Scientist: The target is the Phage-Barnase-EndoU-ColicinE5/D-RelE like nuclease 4 domain-containing protein from Bacilli: MTYTLEWLETFDGEIDILNVDMSCLANTIEKYVSQYKYVYQTNMENYPEIVLSVPNSSIPHLLGLSRDHHVNLPTNNAGSIFEGLKDDWTLQRLNKADNGWFNENKFKIVGTLLLYQMLHVMECKFYTTDGILNRKVGKRFRRDNIYFVVFKLSNGISYTVELSHEQGNQYFPRSLKINDTLITNCREIELKLVDKKRFKTAKVRKVNWPS

The starting design is a 74-residue minibinder: SLEEKLETKIKKFERLVENYRKLVEELREAIRRARENPSKETIAEVRRSIFSVSQAYRLIAVVLRMISRILRKM

Where do they meet?

Colleague: The binder's second helix makes most of the contacts. Its Arg48, Phe51 and Ser52 lie along the target strand around Leu193 and Val194, and its Leu59 rests on target Met122 in a loop. Its Arg58, Val62, Met66 and Arg69 face a target helix carrying Glu6, Glu9 and Thr10. The binder's first helix reaches target Glu123 and Lys192.

All structures and binding effects here are computed and would need experimental confirmation. Each trial is compared with its parent, the best design so far.

Scientist: How does Q55F stack up against the starting design?

Colleague: Behind it in predicted binding. Binder Gln55, in the second helix, grazes target His120 and Leu193. Phenylalanine settles against His120 alone, which apparently does not make up for losing the flexible, polar glutamine.

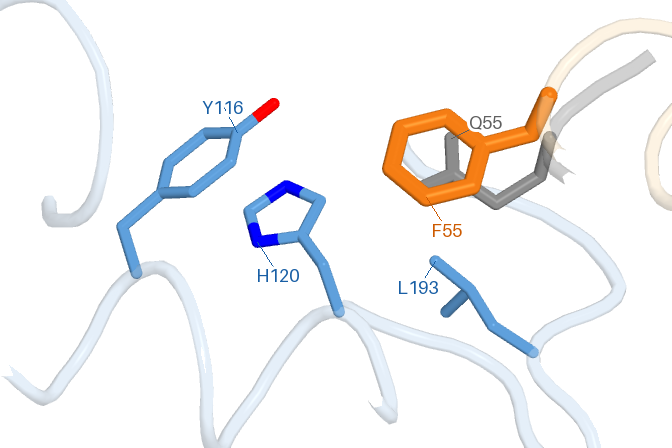
Q55F near target Tyr116, His120 and Leu193, with the old side chain gray, the new one orange and target residues blue. In every panel, a dashed line is a polar contact in that particular model; some don't hold up in repeat predictions, and the text doesn't count them.

Scientist: True or false: S52A/Q55F strengthens binding.

Colleague: False; predicted binding gets weaker. Binder Phe55 again leans on target His120, while alanine lacks the hydroxyl that lets binder Ser52 hydrogen-bond to the backbone of target Leu193. That loss may matter, but Q55F is already unfavorable alone.

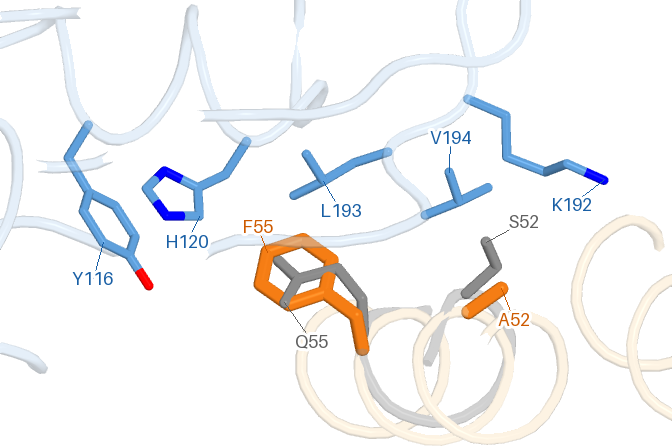
S52A/Q55F with target His120, Lys192 and Leu193.

Scientist: Does K5R/K12F improve recognition of the target?

Colleague: Yes, modelled recognition improves, and this becomes the parent. In the binder's first helix, Lys5 has no stable partner, whereas arginine forms a salt bridge with target Asp12. Binder Phe12 lies against target Glu123, as the lysine does, and binder Thr8 gains contact with target Leu153. Either change, or both, could be responsible.

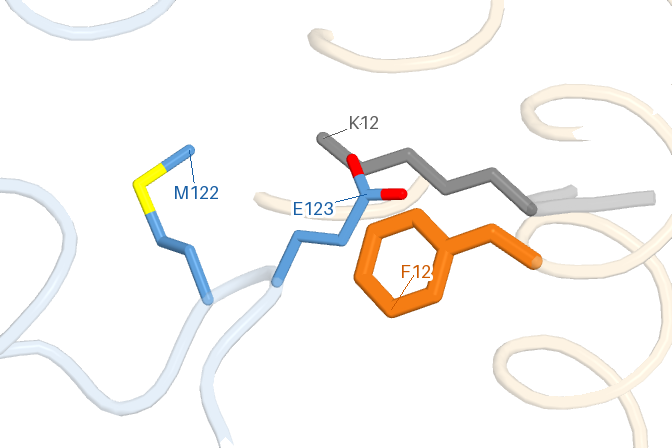
K12F beside target Met122 and Glu123.

Scientist: What happens to affinity with E4W/F12R?

Colleague: Predicted affinity falls. Binder Trp4 reaches target Ser154, where Glu4 has no lasting contact, and binder Arg12 adds a salt bridge to target Glu123. However, binder Thr8 loses target Leu153. The new contacts seem to be worth less than the packing they replace.

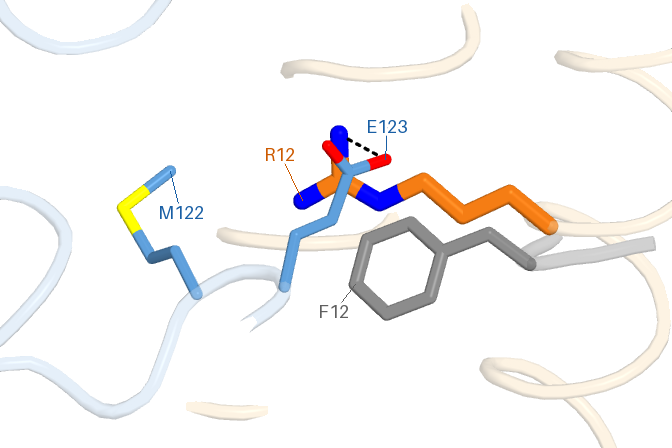
F12R beside target Met122 and Glu123.

Scientist: How does F12K/A56V compare with the parent?

Colleague: It is predicted to fall behind. Binder Lys12 forms a salt bridge with target Glu123, while position 56 on the second helix has no consistent contact as alanine or valine. Binder Thr8 again loses target Leu153, suggesting that Phe12 helps seat the first helix, though the valine could carry its own cost.

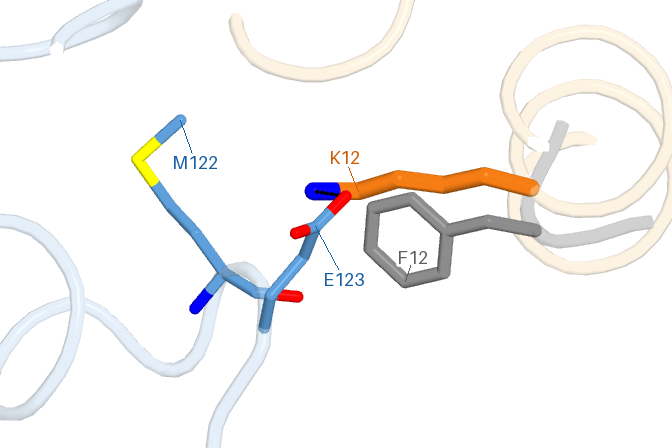
F12K beside target Met122 and Glu123.

Scientist: True or false: T8E/R48Y strengthens binding.

Colleague: True, predicted binding improves, and both changes carry forward. Replacing binder Arg48 gives up a salt bridge with target Glu49, but tyrosine keeps the contact with target Val194 and extends it to Asp195. A broad ring may suit this strand surface. Binder Glu8 still meets target Leu153, although it sits near the like charge of target Glu123. Neither change can be credited separately.

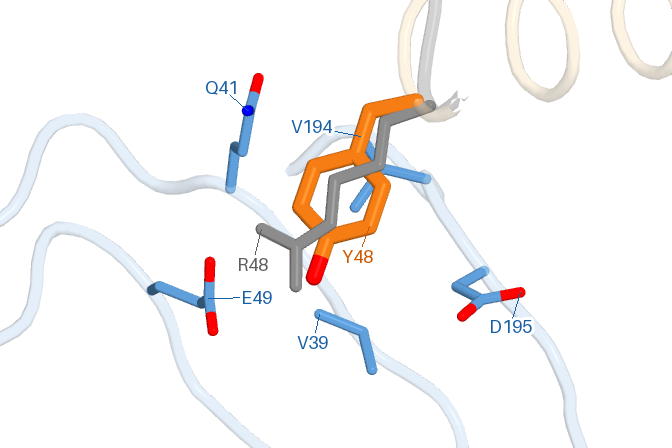
R48Y with target Glu49, Val194 and Asp195.

Scientist: Does E4T/E26P improve recognition?

Colleague: No, modelled recognition worsens. Threonine loses binder Glu4's faint contact with target Leu153, and proline removes binder Glu26's salt bridge with target Lys192. Proline may also distort the first helix, since it cannot donate a backbone hydrogen bond. On the second helix, Ser52 and Gln55 lose their packing against target Lys192 and Leu193, respectively.

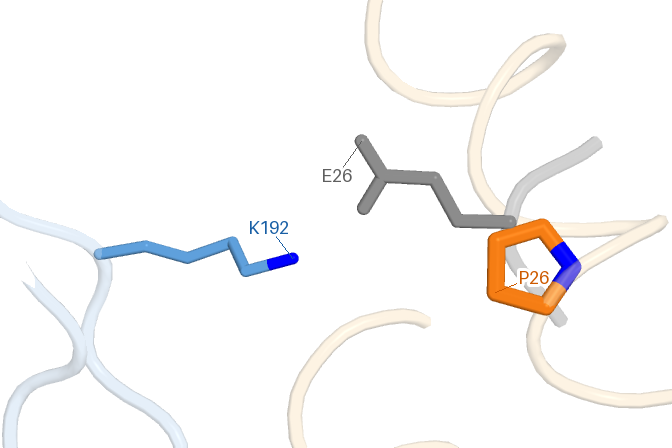
E26P beside target Lys192.

Scientist: What happens to affinity when R58E is introduced?

Colleague: Predicted affinity falls sharply. Binder Arg58 forms a salt bridge with target Glu9, and glutamate would put two negative charges together there. Repulsion is a likely explanation, but the variant cannot be placed reliably on the target, so its contacts are unknown.

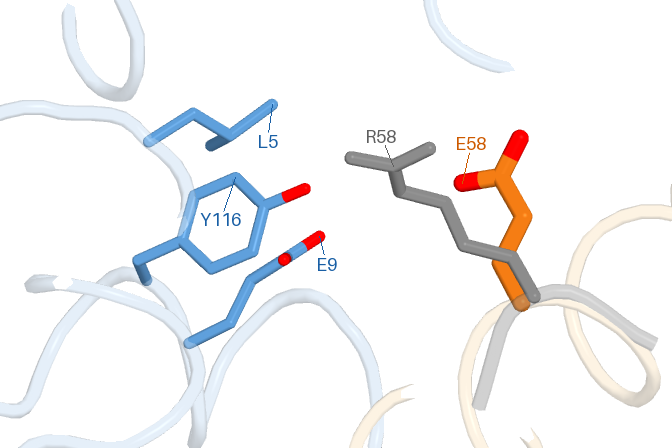
R58E laid onto the parent's pose, with target Leu5, Glu9 and Tyr116.

Scientist: How does L59R stack up against the parent?

Colleague: Far behind it in predicted binding. Binder Leu59 makes a hydrophobic contact with target Met122. Arginine only brushes that residue, and the binder shifts position. In this arrangement, the charged side chain seems to find nothing to replace the lost packing.

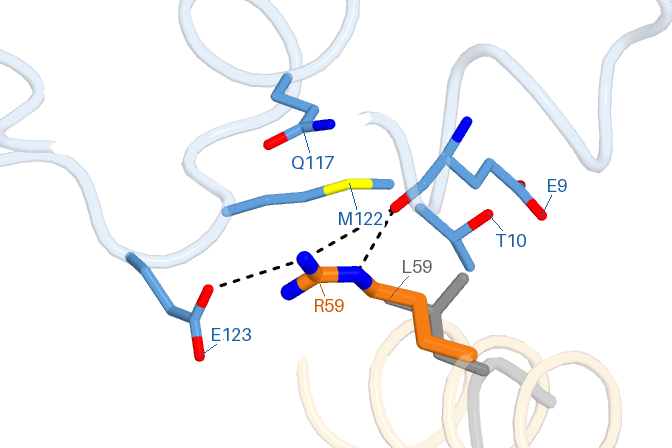
L59R with the parent laid onto the new pose, near target Glu9, Thr10, Gln117, Met122 and Glu123.

Scientist: True or false: E4I/S52W strengthens binding.

Colleague: False; predicted binding gets much weaker, and no dependable bound arrangement emerges. In the parent, Glu4 only skims target Leu153, whereas Ser52 nestles against target Lys192 and bonds to the Leu193 backbone. Tryptophan is plausibly too bulky so near the strand, although the isoleucine may contribute.

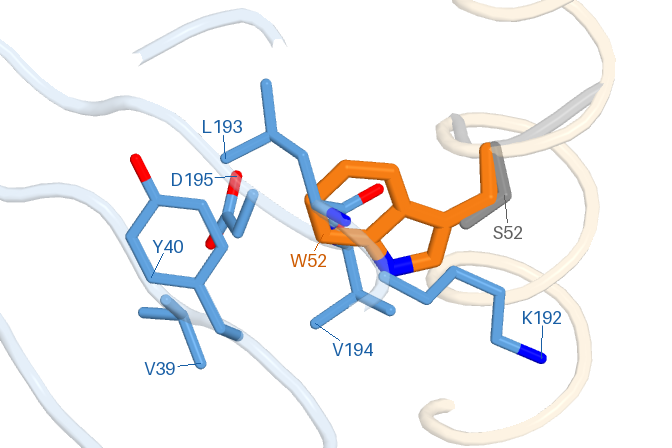
S52W laid onto the parent's pose, with target Val39, Tyr40 and Lys192 through Asp195.

Scientist: Does Q55F improve recognition in the current parent?

Colleague: No, predicted recognition worsens. Binder Gln55 now rests against target Leu193, and phenylalanine exchanges that contact for target His120. Contact with the strand may be the more useful of the two.

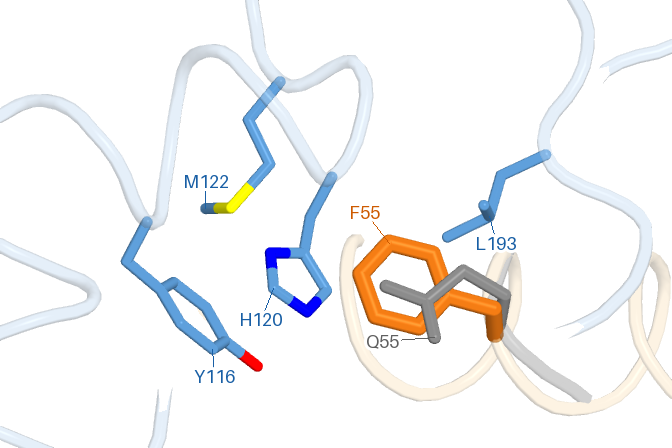
Q55F with target Tyr116, His120, Met122 and Leu193.

Scientist: What does A44K do to affinity?

Colleague: Predicted affinity rises, making this the new parent. Binder Ala44, in the second helix, has no regular partner, while the longer lysine just reaches target Glu49. Further along, binder Arg65 gains contact with target Glu6. Charge attraction or a subtle reseating of the helix may help, but the lysine's light contact hardly explains the gain alone.

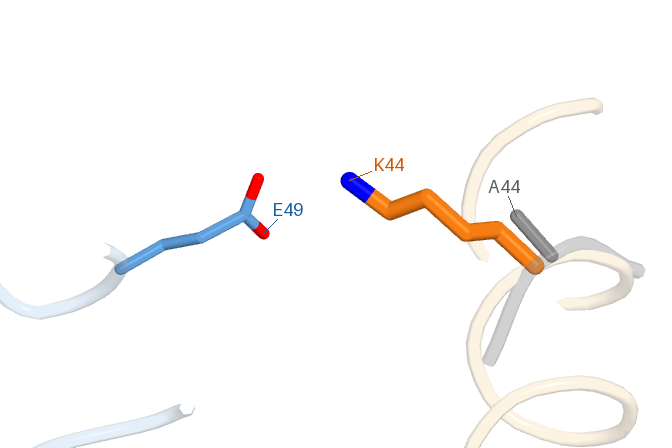
A44K beside target Glu49.

Scientist: How does S52A/L59R compare with the parent?

Colleague: Roughly level in predicted binding, so the parent stays. Binder Ala52 loses the hydrogen bond to target Leu193. Binder Arg59 trades leucine's packing for contact with target His120 and Val121, plus hydrogen bonds to the backbones of Val121 and Met122.

Elsewhere, binder Glu8 moves from target Leu153 to Ser154, and binder Phe12 and Arg15 gain target Met122 and Glu123, respectively. The salt bridges from binder Lys9 to target Glu123 and from binder Arg58 to target Glu9 disappear. Arginine at 59 may be tolerable when it finds backbone partners. Both S52A and A44K distinguish this from the earlier L59R variant, so neither gets sole credit.

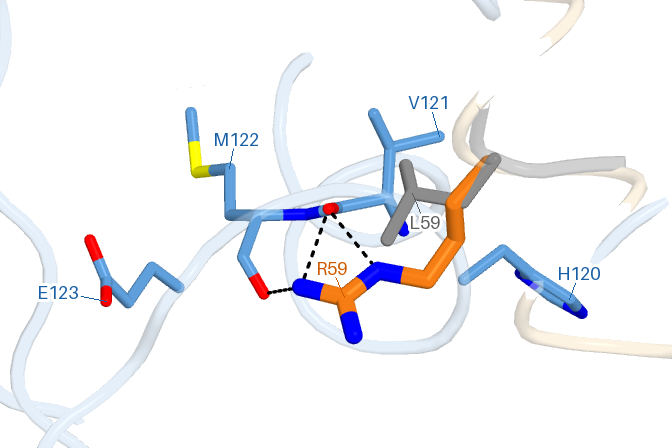
L59R with target His120, Val121, Met122 and Glu123.

Scientist: True or false: E8I/F12N strengthens binding.

Colleague: False; binding is expected to weaken. Binder Ile8 removes the like charge near target Glu123 but makes less contact with target Leu153. Binder Asn12 hydrogen-bonds to Glu123, yet offers less surface than phenylalanine. Binder Arg65 also loses its packing against target Glu6, and binder Arg69 its bond to the target Thr10 backbone. Together, those losses may outweigh the better polar match.

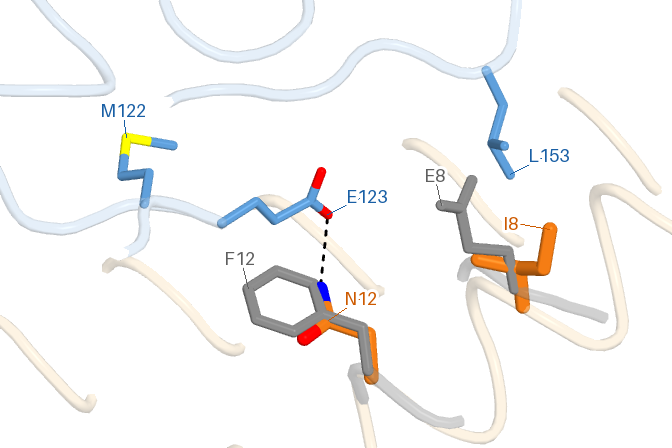
E8I/F12N with target Met122, Glu123 and Leu153.

Scientist: With binder Lys44 in place, does Q55F improve recognition?

Colleague: No, computed recognition worsens again. Binder position 55 makes the same exchange of target Leu193 for His120, so the preference for glutamine holds across different parents.

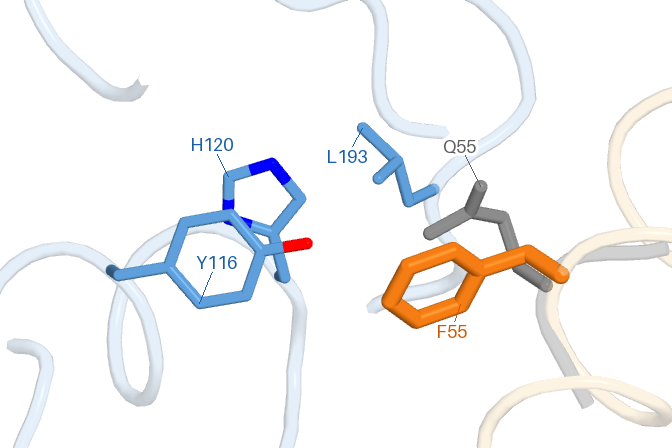
Q55F with target Tyr116, His120 and Leu193.

Scientist: What happens to affinity with R69K?

Colleague: Predicted affinity holds steady, and the parent is kept. Binder Arg69 hydrogen-bonds to the backbone and side chain of target Thr10, which lysine only grazes. Binder Glu8 also loses target Leu153. These contacts appear dispensable here, perhaps because water readily replaces exposed hydrogen bonds.

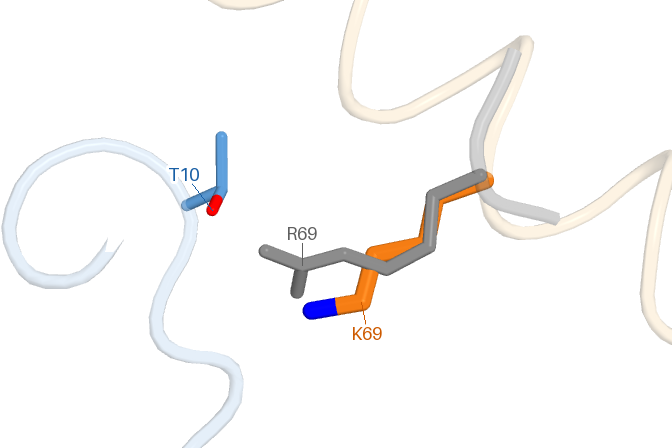
R69K beside target Thr10.

Scientist: How does K9N/Q55W stack up against the parent?

Colleague: Behind it in modelled binding. Asparagine removes binder Lys9's salt bridge from the first helix to target Glu123, along with its proximity to the like-charged target Lys152. Binder Trp55 keeps target Leu193, adds Tyr116 and His120, and bonds to the His120 backbone.

Binder Arg15 and Arg69 gain salt bridges to target Glu123 and Glu6, respectively, but binder Arg65 loses its packing against Glu6, and Arg69 its backbone bond to target Thr10. The contacts do not settle which change is costly.

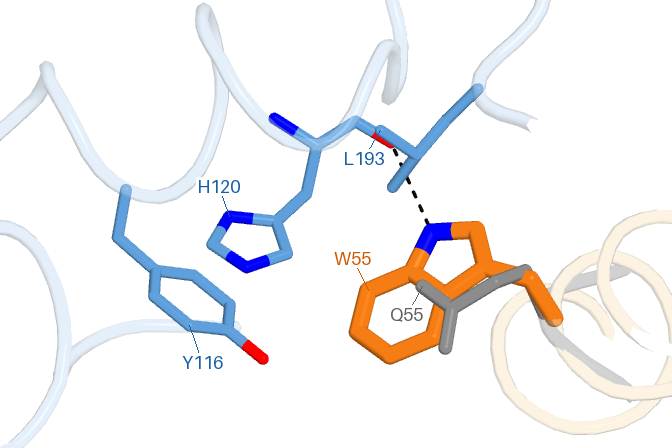
Q55W with target Tyr116, His120 and Leu193.

Scientist: True or false: E4M/F51I strengthens binding.

Colleague: False; predicted binding is far weaker, and the binder's placement becomes uncertain. Binder Glu4 has no stable contact in the parent, whereas Phe51 spreads across target Leu193, Val194, Asp195 and Lys196. The smaller, branched isoleucine probably cannot cover that stretch as a flat ring does, though its effect is not separated from the methionine's.

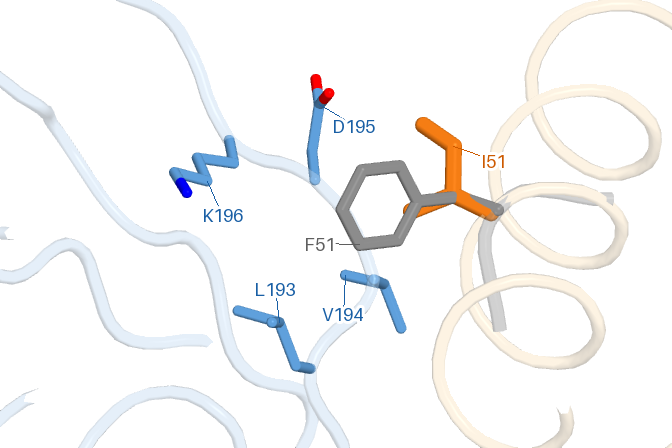
F51I laid onto the parent's pose, with target Leu193 through Lys196.

Scientist: Which design comes out best overall?

Colleague: The one carrying K5R/T8E/K12F/A44K/R48Y, which is predicted to bind far better than the start and has a confidently modelled interface: SLEERLEEKIKFFERLVENYRKLVEELREAIRRARENPSKETIKEVRYSIFSVSQAYRLIAVVLRMISRILRKM

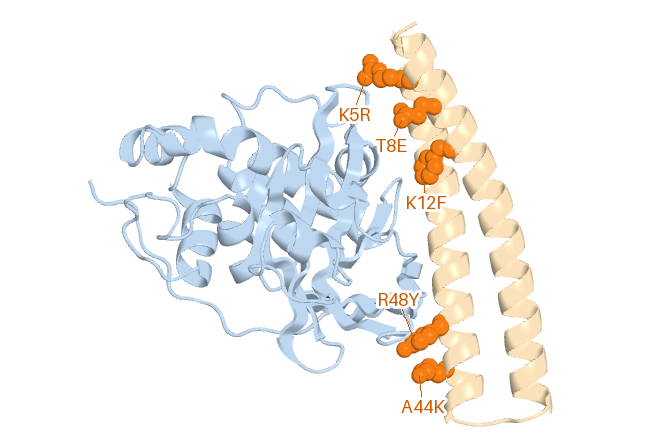
The whole final complex, with the target pale blue, the binder pale orange and side chains that differ from the start as orange spheres.

Scientist: What does this target want from a binder?

Colleague: Along the target strand from Lys192 to Lys196, the predictions favor a binder with aromatic rings at 48 and 51, a small residue at 52, glutamine at 55 and glutamate at 26. Opposite the target's acidic helix, they favor positive charge, notably binder Arg58 against target Glu9, while position 69 accepts arginine or lysine. Binder Leu59 suits hydrophobic target Met122, and binder Lys44 is favored near target Glu49. On the first helix, the preferred combination is Arg5, Glu8 and Phe12, facing target Asp12, Leu153 and Glu123, respectively.

The predictions argue against reversing the charge at binder position 58, phenylalanine at 55, and arginine at 59 without hydrogen-bond partners. They also disfavor proline at 26, isoleucine at 51, tryptophan at 52 and polar replacements for Phe12. The preferences at 5, 8, 12, 26, 48, 51 and 52 rest on paired changes, so they are less certain.